Q: Which surface of the target does the binder cover? The target is a bacterial PIN domain-containing protein: MSLILDAGALIAVERGDRDTAAVIEAARQQEQRVVFVPAGVVGQVWRGGGRQARLARLLHARGVVVEPLTDIGARAAGVLCGSAGTTDVVDASVVLAARRHRATVVSSDRGDLQILDPRLLLVDC

The starting design is an 81-residue minibinder: MTERERRRRRRRRLRREIERLSPRMRRAMEKMARQLRRSFDRQAGEPLSEETKAQLRSPADLIAVMLGEDAEEAWRQIDRA

Co-folded model of the target and the binder:
């Protein structure tokens, strides 16, 4: 089963949360499974200091894909925000990535994502 | 090959992959399967689009393999929704 990681999942990896790391590693070892990170989510958590070594290793790991936000993707995210009455384009891009990849989202803030899609498959971290 | 046979083949492959996991990774996957099971229970009894049914099938197999549940019954519940 492929995963989408939101900012809460990346923060959990950064702080060394073993359960989150284990779920991500288990998914990476499955055949034909990918861990996706929308690029906007990277922008929410990446600061470039020396304290992000775990996050750096995750983002460069085999089977982890950072997906850029294209113009088409950004417009789709804007439409979803408009429909839901929200403004967080990065959250919308997470939801759209989960739909495209038929993936489960690893998140620490399911409420915000459920506003955008109440049927979203979520795992709390 | 029938859809049922394809599902069985997928579950066998998934079971092999899970058997190769470390104990910590297996426990984390079981925890994840329990959370996904709660999502299924919340959606029980609601009409589901074909797109949503397709999204639920892979998690249903994971739940069945990880928790020792009847995957074919879970699939029937999804299909009937």
């Amino acid at each position: 089963m492929s995963l989408i990681l939101d900012a809460g999942a990346l923060i959990a990896v950064e702080r060394g949360d073993r359960d989150t790391a284990a779920v991500i590693e288990a998914a990476r070892q499955q055949e034909q499974r990918v861990v996706f990170v929308p690029a906007g989510v990277v922008g929410q958590v990446w600061r470039g200091g020396g304290r992000q070594a775990r996050l750096a290793r995750l983002l460069h790991a085999r089977g982890v894909v950072v997906e850029p936000l294209t113009d088409i993707g950004a417009r789709a995210a804007g439409v979803l925000c408009g429909s839901a009455g929200t403004t967080d384009v990065v959250d919308a891009s997470v939801v759209l990535a989960a739909r495209r990849h038929r993936a489960t989202v690893v998140s620490s803030d399911r409420g915000d994502l459920q506003i955008l899609d109440p049927r979203l498959l979520l795992v709390d971290c | 090959m029938t859809e049922r046979e394809r599902r069985r083949r997928r579950r066998r492959r998934l079971r092999r992959e899970i058997e190769r996991l470390s104990p910590r990774m297996r426990r984390a996957m079981e925890k994840m399967a329990r959370q996904l099971r709660r999502s299924f229970d919340r959606q029980a009894g609601e009409p589901l689009s074909e797109e949503t049914k397709a999204q639920l099938r892979s998690p249903a197999d994971l739940i069945a393999v990880m928790l020792g549940e009847d995957a074919e019954e879970a699939w029937r519940q999804i299909d009937r929704a």

A: It covers a helix bearing target Ala22, Val23 and Ala26, and a hydrophobic patch formed by target Met1, Leu121 and Val123, with arginines around the rim. The binder's second and third helices make most of the contacts. All structures and outcomes here are computed, not measured, so a higher rank means only better predicted binding.

Q: Binder Gln35 rests on target Val123 and Asp124 and hydrogen-bonds to the Asp124 backbone. What does p.Gln35Leu do?

A: The mutant ranks far lower, with no reliable predicted pose. Leucine's side chain cannot hydrogen-bond, so it probably removes an anchor on the target's strand.

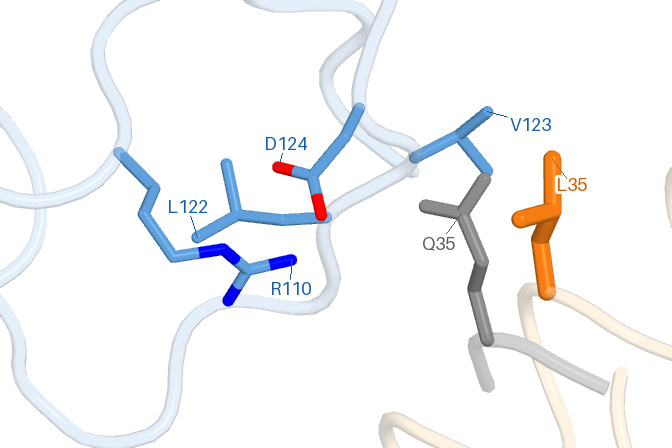
Binder p.Gln35Leu near target Val123 and Asp124, with the old side chain gray, the new one orange and target residues blue. These views use one predicted model apiece and draw its polar contacts as dashes; the text goes by what most predictions agree on, which may be fewer bonds.

Q: And p.Met25Gln? Binder Met25 lies against target Ala22, Glu25, Ala26 and Gln29.

A: This one ranks higher and becomes the parent, the design on which further mutants are built. Gln25 touches only target Ala22, while binder Arg24 gains a salt bridge to target Asp19. A polar side chain may suit this partly polar edge better.

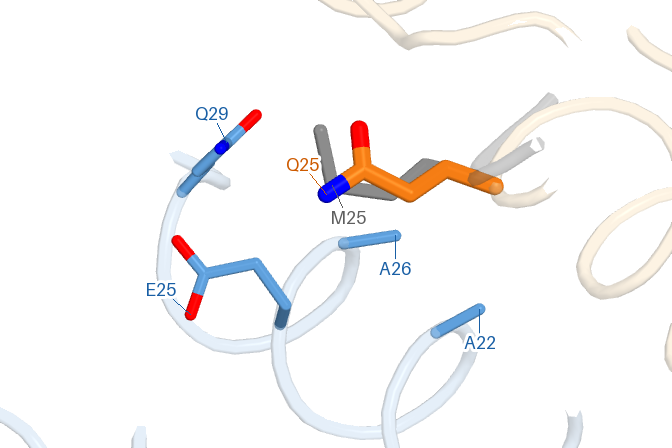
Binder p.Met25Gln near target Ala22, Glu25, Ala26 and Gln29.

Q: In this parent, binder Gln35 still touches target Val123 and bonds to the Asp124 backbone. How does p.Gln35Leu fare here?

A: Again it ranks far lower and cannot be placed with confidence. The same result in both backgrounds strengthens the case for that hydrogen bond.

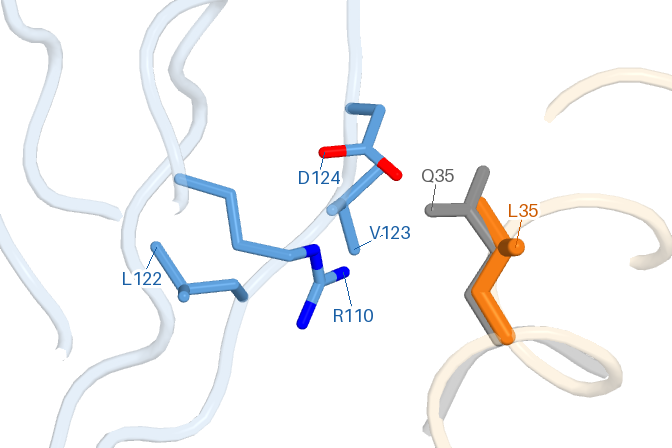
Binder p.Gln35Leu near target Leu122, Val123 and Asp124.

Q: What about p.Arg24Phe/p.Ala28Glu/p.Met32Gly? Binder Arg24 contacts target Arg18, Asp19 and Ala22, Ala28 meets target Ala22 and Val23, and Met32 covers target Met1 and Val123.

A: The rank falls far lower, and no dependable pose emerges. The substitutions remove a salt-bridge partner, put charge against nonpolar residues and strip away a hydrophobic side chain. Any of these could be responsible.

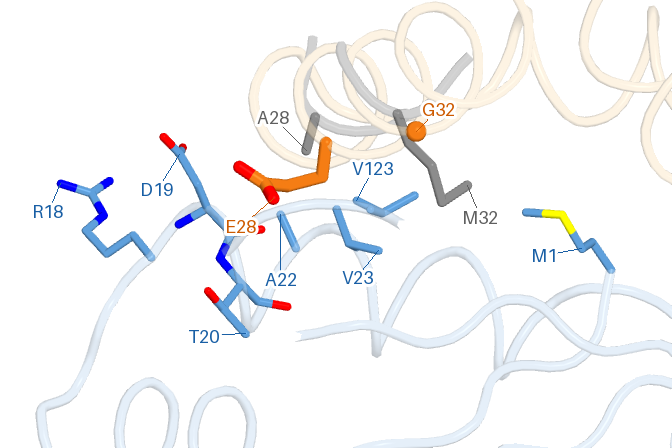
Binder p.Ala28Glu and p.Met32Gly, laid onto the parent's pose, near target Met1, Ala22, Val23 and Val123.

Q: Binder Ser39 only grazes target Leu121. What happens with p.Ser39Gln?

A: It ranks higher and is carried forward. Gln39 lies against target Leu121 and hydrogen-bonds to the Leu122 backbone, although binder Gln43 loses its hold on target Arg119. The longer side chain seems to reach a strand backbone that serine cannot.

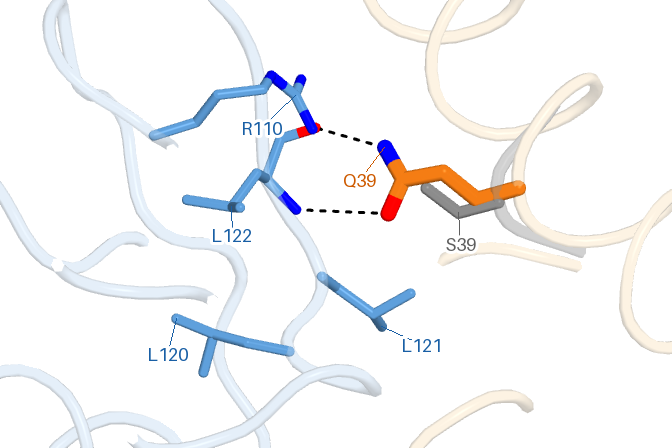
Binder p.Ser39Gln near target Leu120, Leu121 and Leu122.

Q: How does p.Ala28Leu do, where binder Ala28 sits against target Ala22 and Val23?

A: It ranks lower. Leu28 touches target Asp19 and Val23, but both it and binder Arg24 lose target Ala22. The extra bulk probably holds the helices apart.

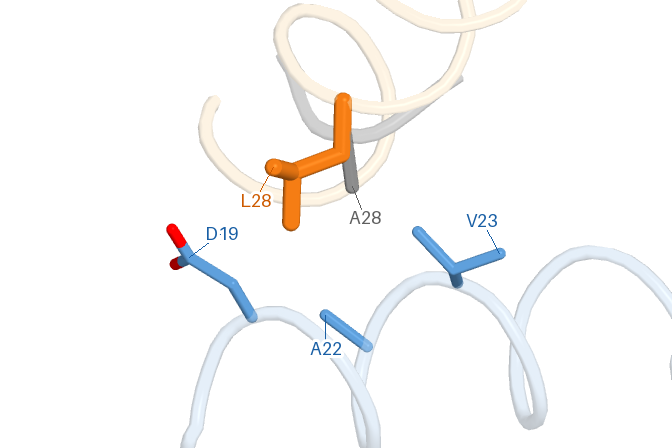
Binder p.Ala28Leu near target Asp19, Ala22 and Val23.

Q: Consider p.Arg13Lys/p.Gln55Ala/p.Leu62Phe. Binder Arg13 forms a salt bridge with target Glu31, Gln55 leans on target Arg102, and Leu62 brushes target Met1.

A: Together they rank far lower. Phe62 settles against target Met1, but Lys13 and Ala55 make no lasting contact. Those losses may outweigh the gain, though no single substitution can be blamed.

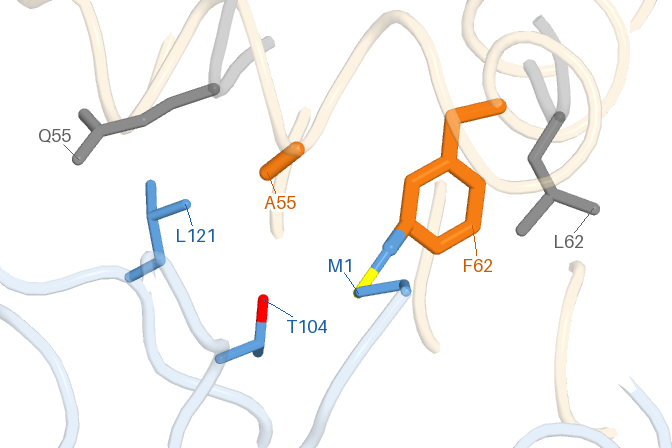
Binder p.Gln55Ala and p.Leu62Phe, with the old binder laid onto the new pose, near target Met1, Thr104 and Leu121.

Q: Binder Leu36 contacts target Met1 and Val123. What is the result of p.Leu36Met?

A: A lower rank. Met36 keeps target Met1 but loses Val123. Both side chains are hydrophobic, so leucine's particular shape probably matters.

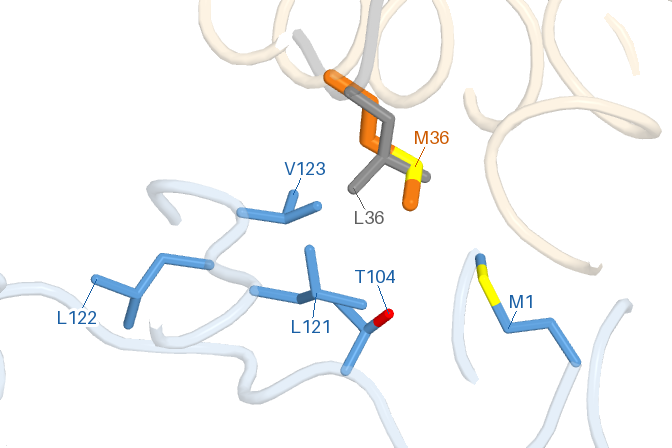
Binder p.Leu36Met near target Met1, Leu121 and Val123.

Q: And p.Arg13Lys/p.Thr52Glu/p.Ser58Ile? Binder Arg13 pairs with target Glu31, Thr52 hardly reaches target Arg119, and Ser58 skims target Met1 and Arg33.

A: This mutant ranks higher and is the new parent. Lys13 keeps the salt bridge, Glu52 forms one with target Arg119, and Ile58 rests on target Met1 and Arg102. Binder Glu51 also pairs with target Arg102, and the binder's Pro47 backbone bonds to target Arg119. Fuller coverage of this rim plausibly helps, but the credit belongs to the set.

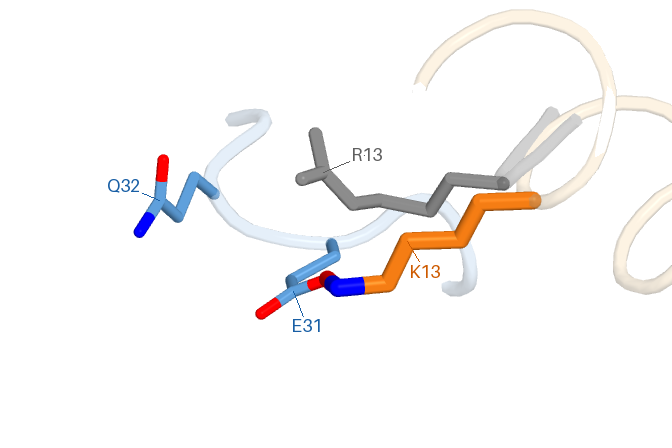
Binder p.Arg13Lys near target Glu31 and Gln32.

Q: Binder Pro59, in the third helix, touches target Leu121. What does p.Pro59Ala do?

A: It ranks higher and is kept, although Ala59 only grazes target Met1 and Leu121. Binder Gln43 regains target Arg119, Gln39 shifts from target Leu120 and Leu121 toward Leu122, and Met32 leaves target Met1. Alanine may let the helix settle better, but the contacts offer no clear explanation.

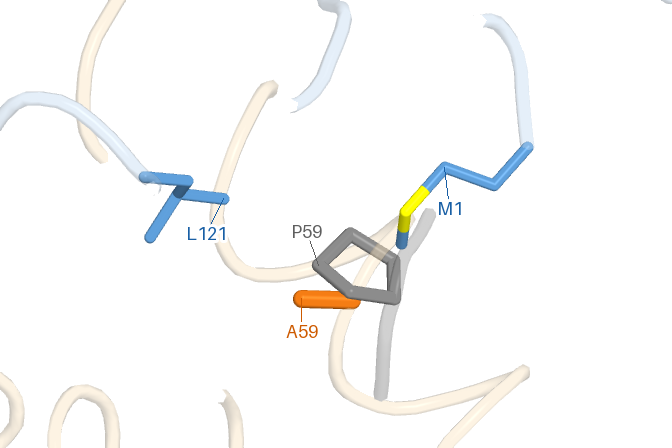
Binder p.Pro59Ala near target Met1 and Leu121.

Q: What about p.Glu52Asn, given that binder Glu52 lies along target Arg119 and forms a salt bridge with it?

A: The mutant ranks lower. Asn52 still touches target Arg119, but the salt bridge goes, as do binder Gln43's hydrogen bond and Leu48's contact there. Asparagine may be too short to make a polar bond.

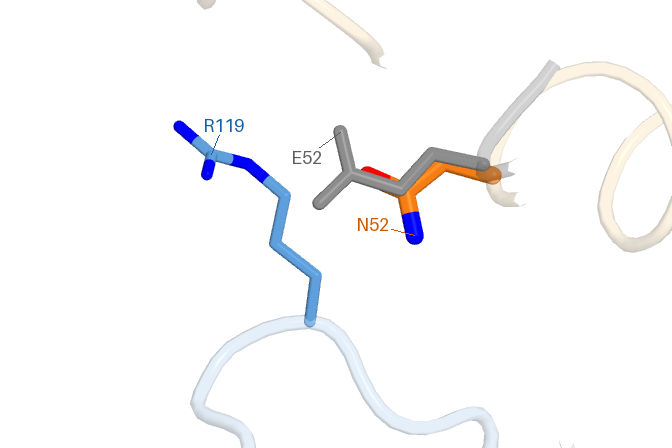
Binder p.Glu52Asn near target Arg119.

Q: Binder Ile58 rests on target Met1 and Arg102. How does p.Ile58Pro compare?

A: It comes out lower in rank. Pro58 scarcely reaches either residue, so it probably leaves the space underfilled, and it may also strain the helix.

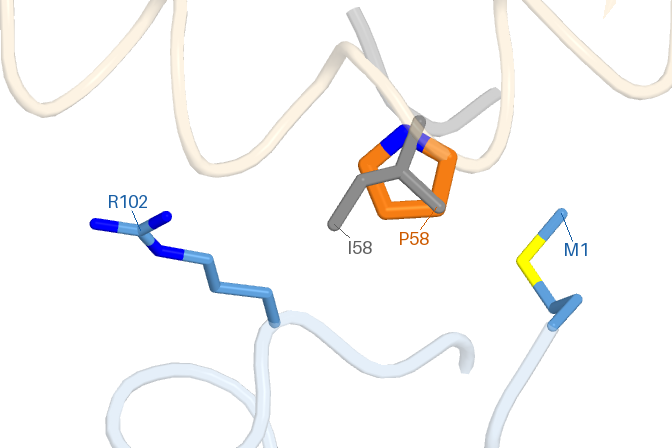
Binder p.Ile58Pro near target Met1 and Arg102.

Q: And p.Ile58Tyr, replacing the same isoleucine between target Met1 and Arg102?

A: That ranks far lower. Tyr58 touches and hydrogen-bonds to target Arg102 but loses Met1. As with proline, giving up that hydrophobic contact seems costly, and the new bond does not compensate.

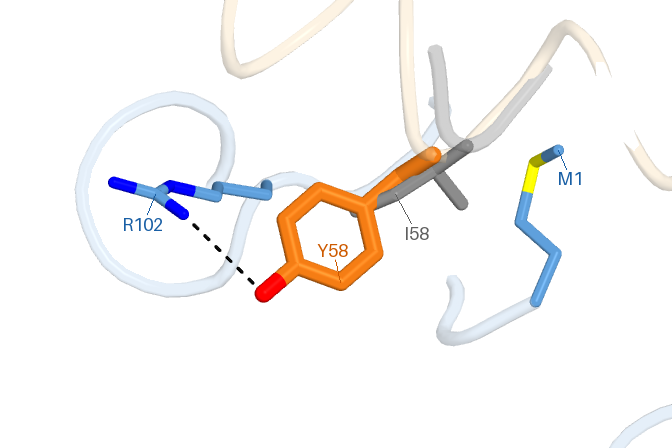
Binder p.Ile58Tyr near target Met1 and Arg102.

Q: Binder Leu36 still spans target Met1 and Val123. What comes of p.Leu36Val?

A: It ranks below the parent. Val36 touches target Leu121 instead, and binder Ile58 loses target Met1. Valine is probably too short to fill leucine's place.

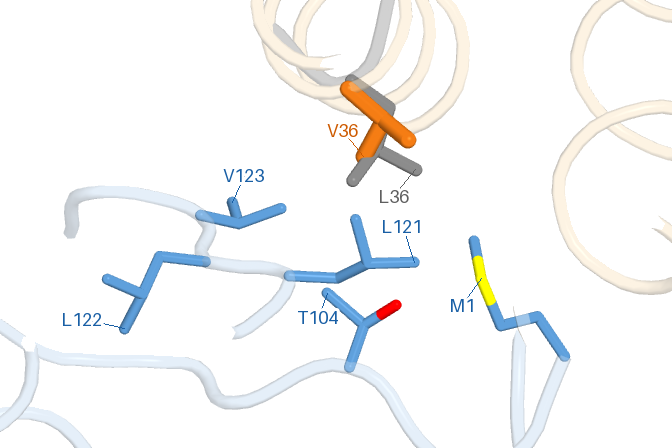
Binder p.Leu36Val near target Met1, Leu121 and Val123.

Q: What does p.Glu52Lys do, where binder Glu52 pairs with target Arg119?

A: The rank is about the same, so the parent stays. Lys52 lies along target Arg119 and hydrogen-bonds to its backbone. Negative charge therefore looks dispensable, and a long side chain able to make a polar bond would explain glutamate, lysine and asparagine alike.

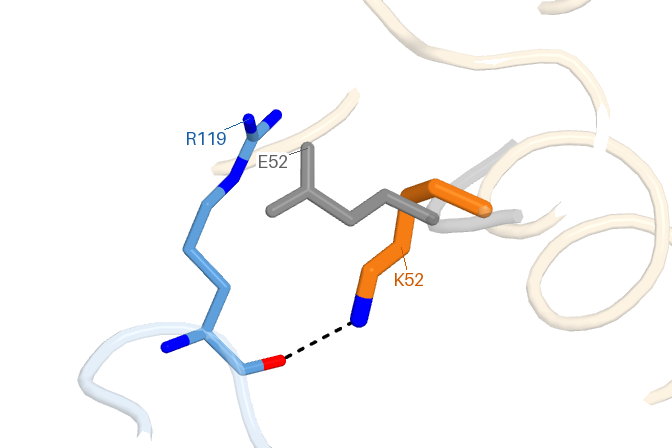
Binder p.Glu52Lys near target Arg119.

Q: Binder Ala59 lightly touches target Met1 and Leu121. How does p.Ala59Tyr fare?

A: It ranks far lower. Tyr59 contacts target Met1, Thr104 and Leu121, and hydrogen-bonds to Thr104 and the Arg102 backbone. However, binder Ala54 and Gln55 lose target Arg102, and Leu48 loses target Arg119. The ring probably wedges the third helix away from the rim.

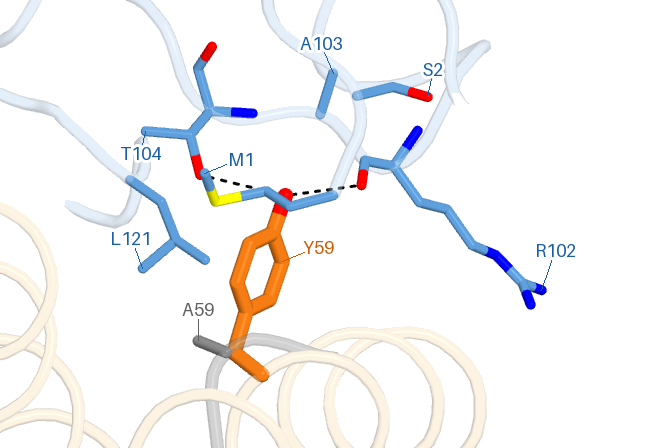
Binder p.Ala59Tyr near target Met1, Arg102, Thr104 and Leu121.

Q: And p.Leu36Ile, at the binder leucine touching target Met1 and Val123?

A: This ranks lower. Ile36 keeps both contacts, so they do not explain the drop. Binder Ile58 loses target Met1 and Gln43 loses its bond to target Arg119, suggesting that branching nearer the backbone disturbs the surrounding fit.

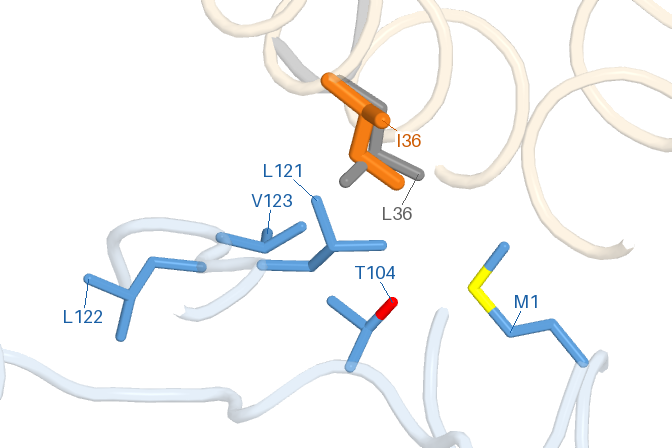
Binder p.Leu36Ile near target Met1, Leu121 and Val123.

Q: Binder Leu62 lies against target Met1. What happens with p.Leu62Lys?

A: The mutant ranks far lower. Lys62 hardly meets target Met1, and binder Glu51 and Ala54 lose target Arg102. A charged side chain is probably a poor cover for this hydrophobic spot.

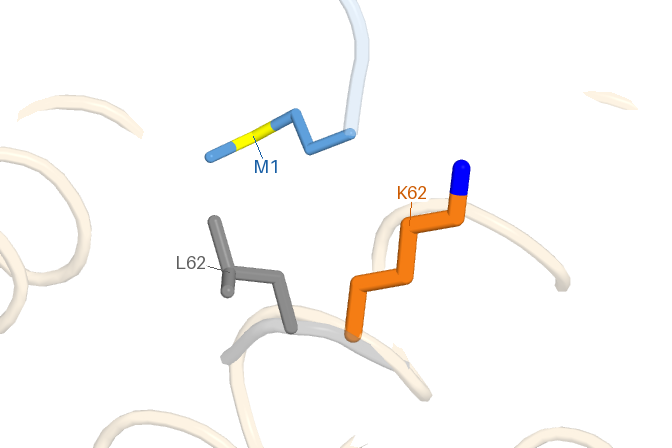
Binder p.Leu62Lys near target Met1.

Q: What about p.Leu14Trp/p.Leu36Phe/p.Ala59Gly? Binder Leu14 brushes target Gln30, Leu36 contacts target Met1 and Val123, and Ala59 grazes target Met1 and Leu121.

A: The combination ranks lower. Trp14 reaches target Met1 and bonds to Gln30, Phe36 touches target Met1, Thr104 and Leu121 but not Val123, and Gly59 skims target Leu121. Binder Lys13 draws back from target Glu31, and Gln39 loses its bond to target Leu122. The large rings may shift the binder, but the individual effects cannot be separated.

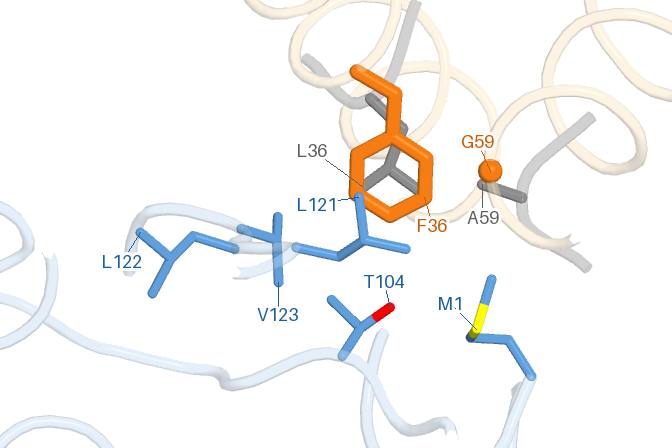
Binder p.Leu36Phe and p.Ala59Gly near target Met1, Thr104, Leu121 and Val123.

Q: Which design is best overall?

A: The one carrying p.Arg13Lys/p.Met25Gln/p.Ser39Gln/p.Thr52Glu/p.Ser58Ile/p.Pro59Ala, which ranks far higher than the start and has a confidently predicted interface. Its sequence is: MTERERRRRRRRKLRREIERLSPRQRRAMEKMARQLRRQFDRQAGEPLSEEEKAQLRIAADLIAVMLGEDAEEAWRQIDRA

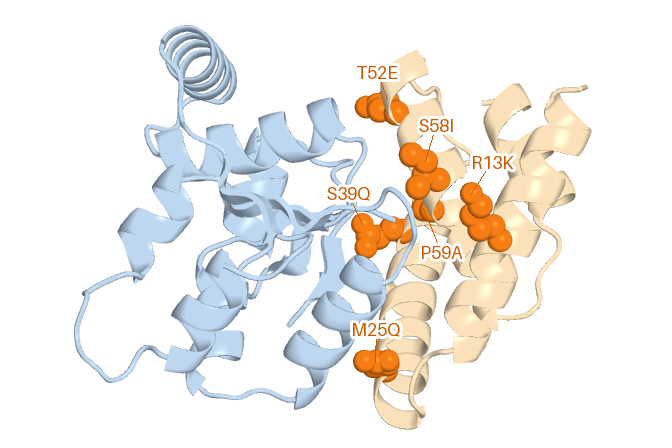
The whole final complex, with the target pale blue, the binder pale orange and side chains that differ from the start as orange spheres.

Q: What does this target want from a binder?

A: The predictions favor aliphatic side chains around target Met1 and Val123, namely binder Leu36, Ile58 and Leu62. They favor glutamines at binder positions 35 and 39, bonding to the backbone of target Asp124 and Leu122. At the edges, they favor binder Gln25 over methionine and a long polar residue at 52 beside target Arg119. The best design also has salt bridges to target Asp19, Glu31 and Arg102, though their separate worth is untested.

Alanine is preferred at binder positions 28 and 59, where space appears tight. The changes to avoid are bulk at those positions, leucine at 35, proline or tyrosine at 58, lysine at 62, and even similar hydrophobic replacements for Leu36. Extra contacts from one side chain seem to count for little if its neighbors lose theirs.